# A nanobody against a nuclear transport factor 2 family protein

Let's begin with a tyrosine. It lies on a strand of our target, with valines and a leucine nearby, and offers a binder both a ring to lean on and a hydroxyl to hydrogen bond with. The target is a nuclear transport factor 2 family protein from the Sinorhizobium/Ensifer group, possibly just one domain of it.

Here is the target: MVAVVEQFFAAINDRRIHDVLKAFLCGAVVNDQLTEYEGYDAIAAWLRRDLFDQHASIVAVQHTVRATGVVSMVEMTGDFAGLGLPEPLVLSWYFSIANGSIDQLVILRTAL

And here is our starting binder, a nanobody of 112 residues: EVQLVESGGGLVQAGGSLRLSCVASGITVSDNVMAWYRQPPGNERDWVATIFEDITPYADSVKGRFTVSRDNAKNTLYLQMNSLEPEDTATYYCWDFRSRIWGQGTLVTVSS

In silico complex, binder last:
């Protein structure tokens, strides 16, 4: 499970959007601060607008593995100072993983 | 059909305790990322706590006073609230990130 998450973060950092989308199951949901993005088109729009256009760079500080997924503590840098957010932005990424693919991703602005 | 039913709210004096319950049907509480949110009068919903397996992060304002837990046999999520303060006055909502269902909420009023 950690390898899936590490490859996912590497693909985001390299702007490899096709590889990022392939990590998700069809019909997967990303919840970013209570905003939901369901399916490939919505997730792609979220990646472009909120990560790539903000020049986001993600460093996973810690992974906590459980039976149904991984929780990653992440430090994110990018163009967030203009949005009133701290830099680095510390986030918890909750990955629900089924058969090597992400079926749900929940992102909260709290450290573990 | 997925339903979440919150209960246990009420009027309590500052320093008191309440335990909120969220009974789920149509989902299995133990398999999901779930959360408690609260909406103070005239304000937006604020995150309170999340539960994913044994991982239970809390908002700073409630850390040390509130405990989230679950009873898998009863398919129920709990929020134990201790040392209640007037600023804890809000409608408390249970949330399931997978089904994207809110409960109807349960009102907690903390008097000084």
């Amino acid at each position: 499970m950690v390898a899936v998450v590490e490859q996912f973060f590497a693909a985001i950092n390299d702007r490899r959007i096709h590889d990022v989308l392939k990590a998700f199951l069809c019909g997967a949901v990303v919840n970013d601060q209570l905003t939901e993005y369901e399916g490939y088109d919505a997730i792609a729009a979220w990646l472009r607008r909120d990560l790539f256009d903000q020049h986001a760079s993600i460093v996973a500080v810690q992974h906590t593995v459980r039976a149904t997924g991984v929780v990653s503590m992440v430090e994110m840098t990018g163009d967030f100072a203009g949005l009133g957010l701290p830099e680095p932005l510390v986030l918890s990424w909750y990955f629900s993983i089924a058969n090597g693919s992400i079926d749900q991703l929940v992102i909260l602005r709290t450290a573990l | 059909e997925v339903q979440l039913v919150e209960s246990g709210g009420g009027l309590v004096q500052a320093g008191g305790s309440l335990r909120l319950s969220c009974v789920a049907s149509g989902i299995t509480v133990s398999d999901n990322v779930m959360a408690w949110y609260r909406q103070p009068p005239g304000n937006e919903r604020d995150w309170v706590a999340t539960i994913f397996e044994d991982i239970t992060p809390y908002a700073d304002s409630v850390k040390g006073r509130f405990t989230v837990s679950r009873d898998n046999a009863k398919n129920t999520l709990y929020l134990q609230m201790n040392s209640l303060e007037p600023e804890d006055t809000a409608t408390y909502y249970c949330w399931d990130f997978r089904s994207r269902i809110w409960g109807q909420g349960t009102l907690v009023t903390v008097s000084s």

Every structure and every verdict on binding here is computed, and none is measured. Numbering runs sequentially along each chain, with no antibody scheme, which makes our tyrosine target Y94. Swaps are always in the binder, and each variant is compared with the parent sequence, the best design up to that point.

## The CDR2 and CDR3 sides of the site

We start with F52S, whose predicted effect on binding is strongly unfavorable. In the parent sequence, this CDR2 phenylalanine rests against target G69, V71 and Y94. With serine, the binder cannot be placed with confidence. A glycine leaves room for a broad ring, and serine is probably too small and polar to cover that patch.

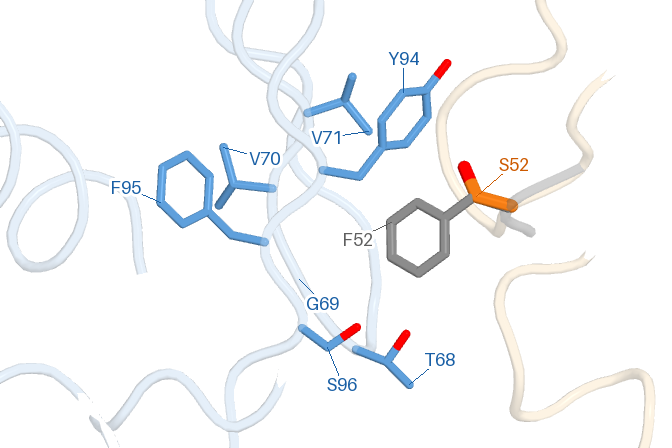
F52S is laid onto the earlier pose near target G69, V71 and Y94, with the old side chain gray, the new one orange and the target's residues blue. The close-ups each come from a single predicted structure, whose polar contacts are dashed; only those that persist from model to model count as bonds in the text.

Next is W95L, and the model says it greatly strengthens the interface. The tryptophan, in CDR3, packs against L34 on a target loop, while the leucine only grazes it. The contacts don't explain the gain, though a smaller side chain may let its neighbors settle better. W95L joins the parent sequence.

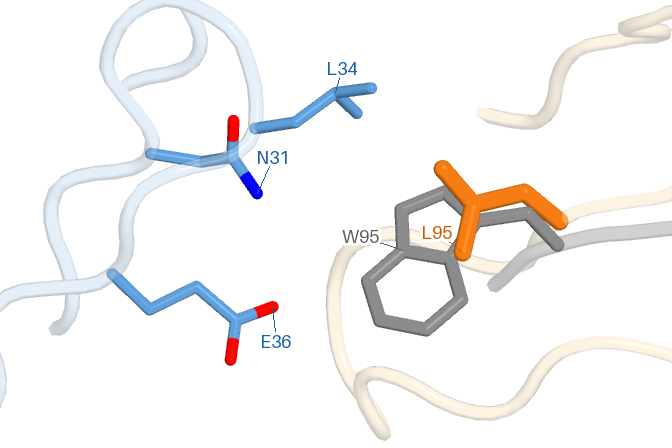
W95L is shown beside target N31, L34 and E36.

The I55D+R98Q form is predicted to grip the target far less tightly, and it has no reliable pose. In the parent sequence, binder I55 lies against target T64, R66 and V71, and binder R98 makes a salt bridge with target D103. One swap puts a charge on a largely nonpolar contact, and the other removes a paired charge. Either could be responsible.

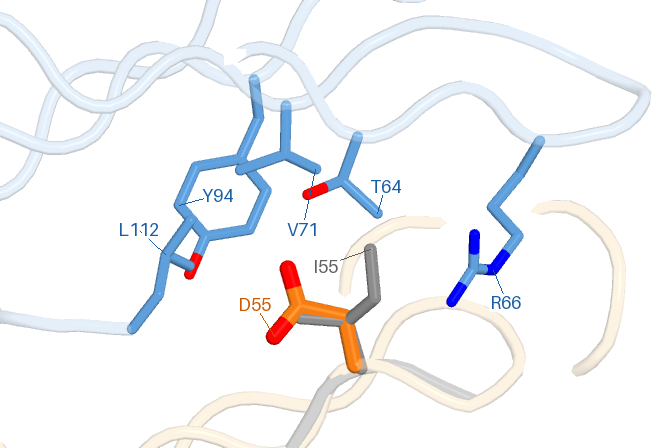
I55D is laid onto the earlier pose near target T64, R66 and V71.

Under P57M+F97T, computed affinity falls sharply. In CDR2, methionine packs on target V71, S92 and Y94, where proline only brushed the surface. In CDR3, threonine gives up the ring's packing on target N31 and L34, and the backbone hydrogen bond moves from target Q104 to N31. Binder R98 also loses its salt bridge, and binder E53 its bonds to the target backbone. We can't divide the blame, but new contacts at one spot clearly don't guarantee a better prediction.

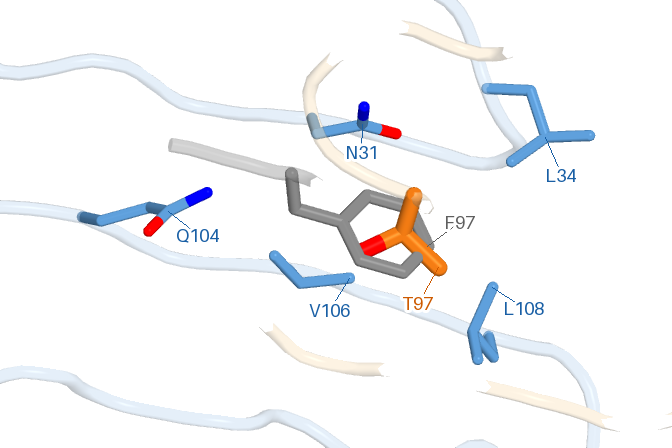
F97T is shown among target N31, L34, Q104, V106 and L108.

## CDR2, from target Y94 to R66

For T50Y, the expected effect on binding is strongly unfavorable. The CDR2 threonine sits against target Y94 and L108. Tyrosine meets target V106 and L108 instead, and the whole pose shifts, taking binder V33 off target Y94 and binder F97 off target L34. The likely reading is that the ring is too big for this space.

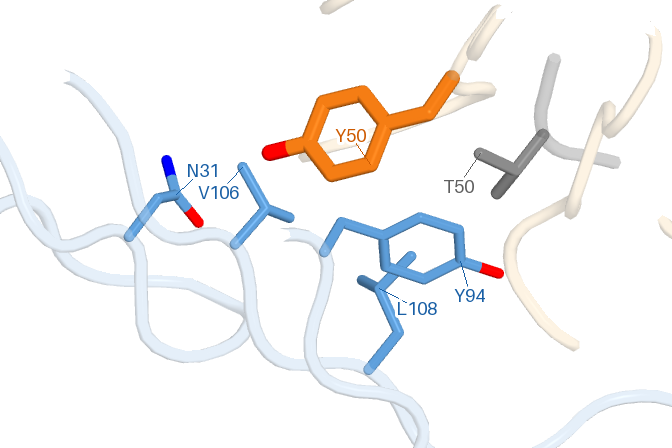
T50Y is shown with target Y94, V106 and L108.

The model says E53I+I55R weakens the interface severely, leaving no dependable pose. Binder E53 normally packs on target R66 and hydrogen bonds to target A67 and T68, and isoleucine has no polar group for those bonds. Meanwhile, arginine at binder 55 would bring a positive charge next to target R66. Repulsion is plausible, but neither swap is isolated.

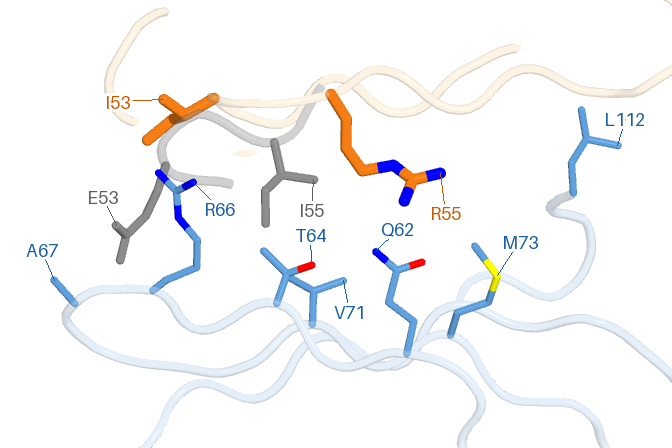
I55R and E53I are shown near target T64, R66, A67 and V71.

The E53I+D54N form is also predicted to hold far less tightly, again with an uncertain placement. In the parent sequence, binder D54 forms a salt bridge with target R66. Together these swaps remove both acids beside that arginine, which may leave its charge without a partner.

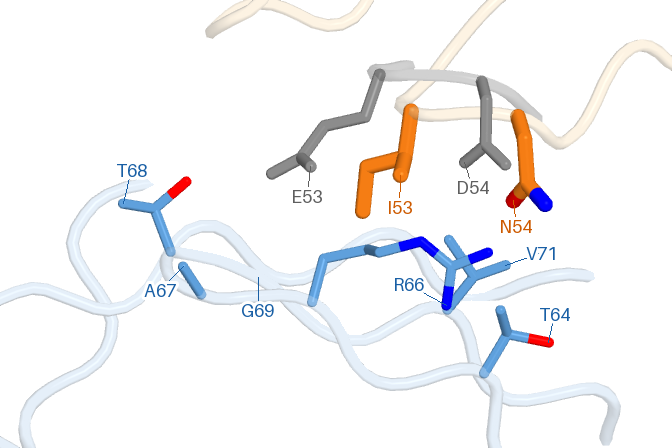
E53I and D54N are shown near target R66, A67 and T68.

## CDR3 near target D103

Under F97L+R98K, predicted affinity drops steeply, and no convincing pose emerges. Both swaps look conservative. But leucine lacks the flat ring that spans target N31, L34 and V106, and lysine has less reach than arginine and fewer ways to hydrogen bond with target D103. Shape may matter here as well as chemical class.

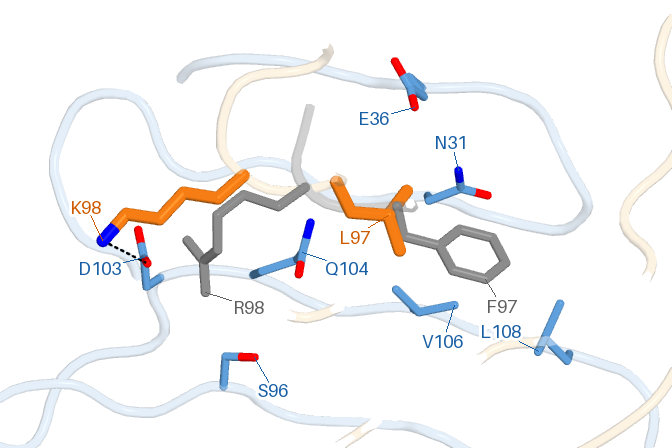
F97L and R98K are shown near target N31, D103, Q104 and V106.

Now R98P, whose computed effect on binding is strongly unfavorable. Proline packs against target Q104, but the salt bridge to target D103 is gone. This single swap shows that the position matters, although proline may hurt by constraining the loop as well as by removing the charge.

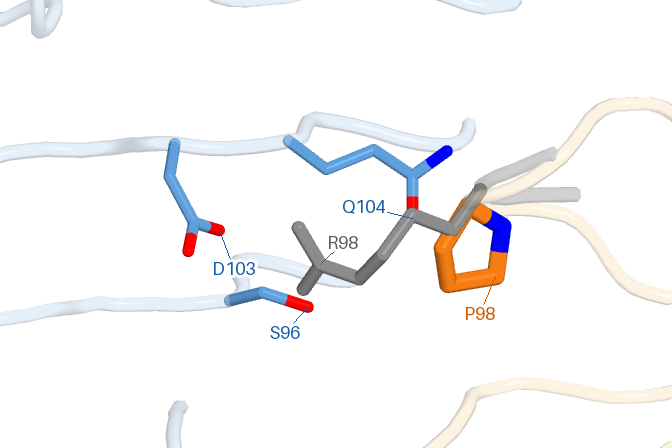
R98P is shown beside target S96, D103 and Q104.

## Around the edges of the site

The model says N32S+P57T strengthens the interface. Binder position 32, in CDR1, has no lasting contact with the target before or after. At binder 57, threonine hydrogen bonds to target Y94 and packs on target L112, both of which proline hardly reached. Binder R100 also picks up target V29. The threonine is the visible change, but we can't exclude an indirect effect of the serine. Both swaps enter the parent sequence.

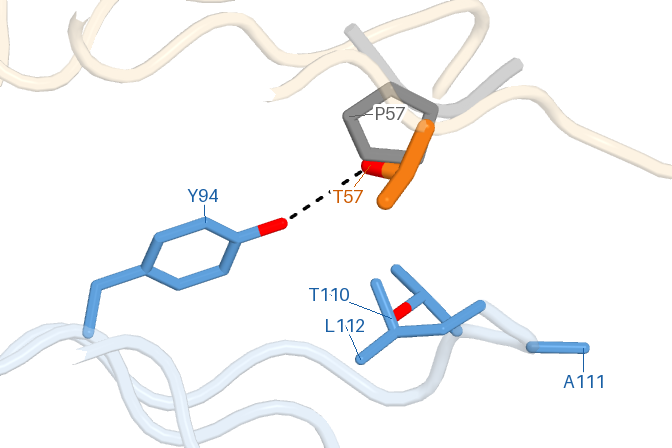
P57T is shown with target Y94, T110, A111 and L112.

The E53V form is expected to grip about as tightly as the parent sequence. Valine keeps the packing on target R66 and loses the hydrogen bonds to target A67 and T68, while binder F52 gains contact with target F95. Those bonds seem dispensable, perhaps because water serves the target loop about as well. The parent sequence stays as it is.

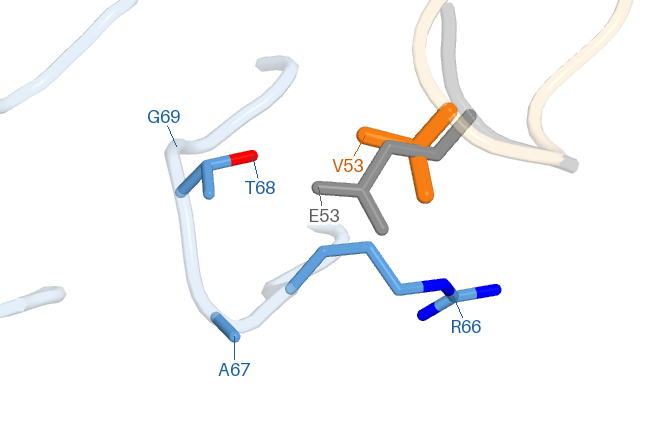
E53V is shown beside target R66, A67 and T68.

Under F97H, modelled affinity goes far down. Histidine keeps the backbone hydrogen bond to target Q104 and the packing on target V106, but loses target N31, L34 and L108. A smaller, more polar ring apparently can't cover this patch, which fits the earlier variants carrying threonine or leucine here.

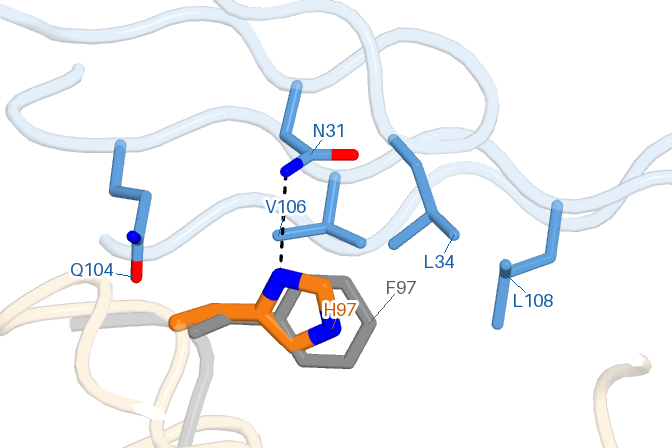
F97H is shown among target N31, L34, Q104, V106 and L108.

For E53V+T57D, the predicted effect on binding is favorable. Valine behaves as before, resting on target R66. Aspartate gives up threonine's hydrogen bond to target Y94 and only skims target S92, Y94 and T110. Since E53V alone is neutral, the gain points to T57D or to the combination, though the contacts don't show why. We carry both forward.

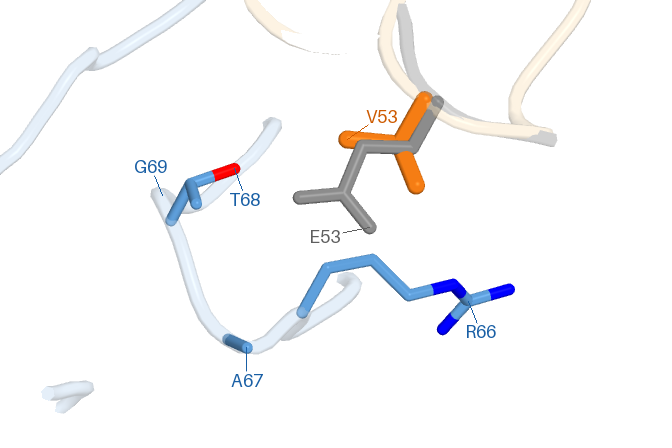
E53V is shown with target R66, A67, T68 and G69.

The model says R100K leaves the interface about as strong as it was. Like arginine, lysine at this CDR3 position packs on target E36 and forms salt bridges with target E36 and E38. Either positive side chain seems to suit this acidic pair. The parent sequence keeps its arginine.

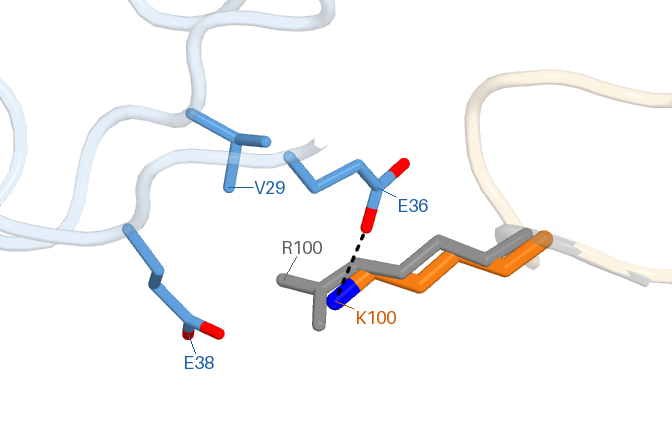
R100K is shown near target V29, E36 and E38.

## The surface around target Y94 and L108

The T50K+F52V form is predicted to grip far less tightly, with no trustworthy pose. Lysine would put a long, charged chain where threonine meets target Y94 and L108. Valine removes the ring that now covers target G69, V71, Y94 and F95. Either swap could disrupt the fit.

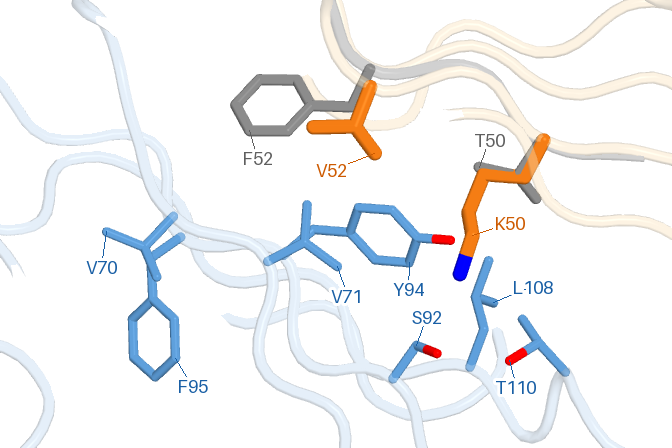
F52V and T50K are laid onto the earlier pose near target V71, Y94, F95 and L108.

Under T50Q+R100T, computed affinity moves downward. Glutamine keeps the packing on target Y94 and L108 and adds a hydrogen bond to that tyrosine. Threonine at binder 100 trades its salt bridges for hydrogen bonds to target N31 and E36. Binder W47 also leaves target T110, and the backbone of binder F97 switches from target Q104 to N31. Lost charge pairing may be the cost, but the longer glutamine could contribute too.

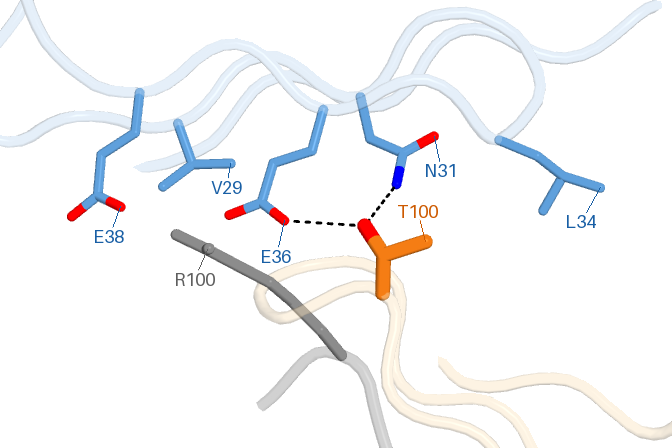
R100T is shown with target N31, E36 and E38.

For T50F, the predicted effect on binding is strongly unfavorable, and the pose is unresolved. Phenylalanine is tyrosine without the hydroxyl, so the shared result suggests that bulk is the problem where threonine fits against target Y94 and L108.

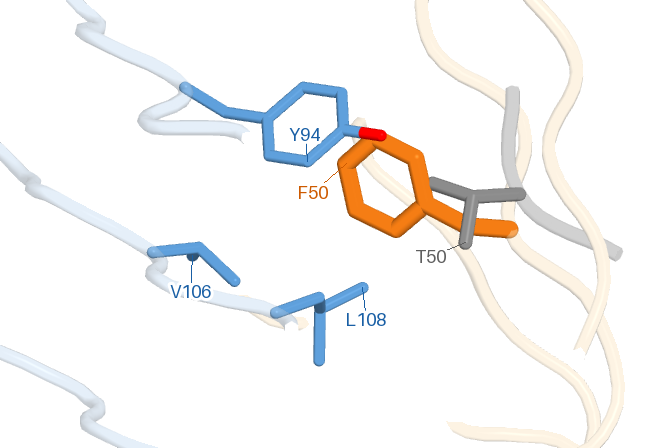
T50F is shown near target Y94, V106 and L108.

## What this target wants

The best design carries N32S, E53V, P57D and W95L. Its modelled interface is confident, and its predicted binding is far better than at the start.

Here is its sequence: EVQLVESGGGLVQAGGSLRLSCVASGITVSDSVMAWYRQPPGNERDWVATIFVDITDYADSVKGRFTVSRDNAKNTLYLQMNSLEPEDTATYYCLDFRSRIWGQGTLVTVSS

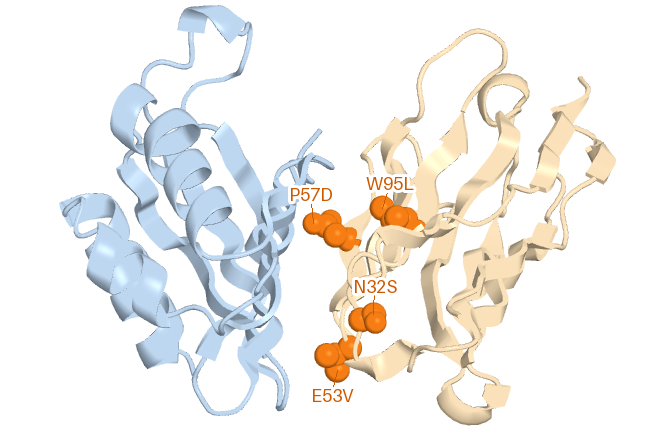
The whole final complex is shown with the target pale blue, the binder pale orange and the side chains that differ from the start as orange spheres.

The predictions favor two phenylalanines on the binder: F52 over target G69, V71, Y94 and F95, and F97 over target N31, L34, V106 and L108. They favor a compact threonine at binder 50, and leucine over tryptophan at binder 95. Binder V33, Y37, W47 and W102 add packing but are never varied.

Around those contacts, the predictions favor matched charges: arginine at binder 98 for target D103, and arginine or lysine at binder 100 for target E36 and E38. Near target R66, they support keeping binder D54 and a nonpolar I55, though those change only in paired swaps. Binder 53 accepts glutamate or valine, and the best design has aspartate at 57, with little direct contact.

What the predictions discourage is shrinking either phenylalanine, forcing a ring into binder 50, putting a charge at 55, or giving up the salt bridges.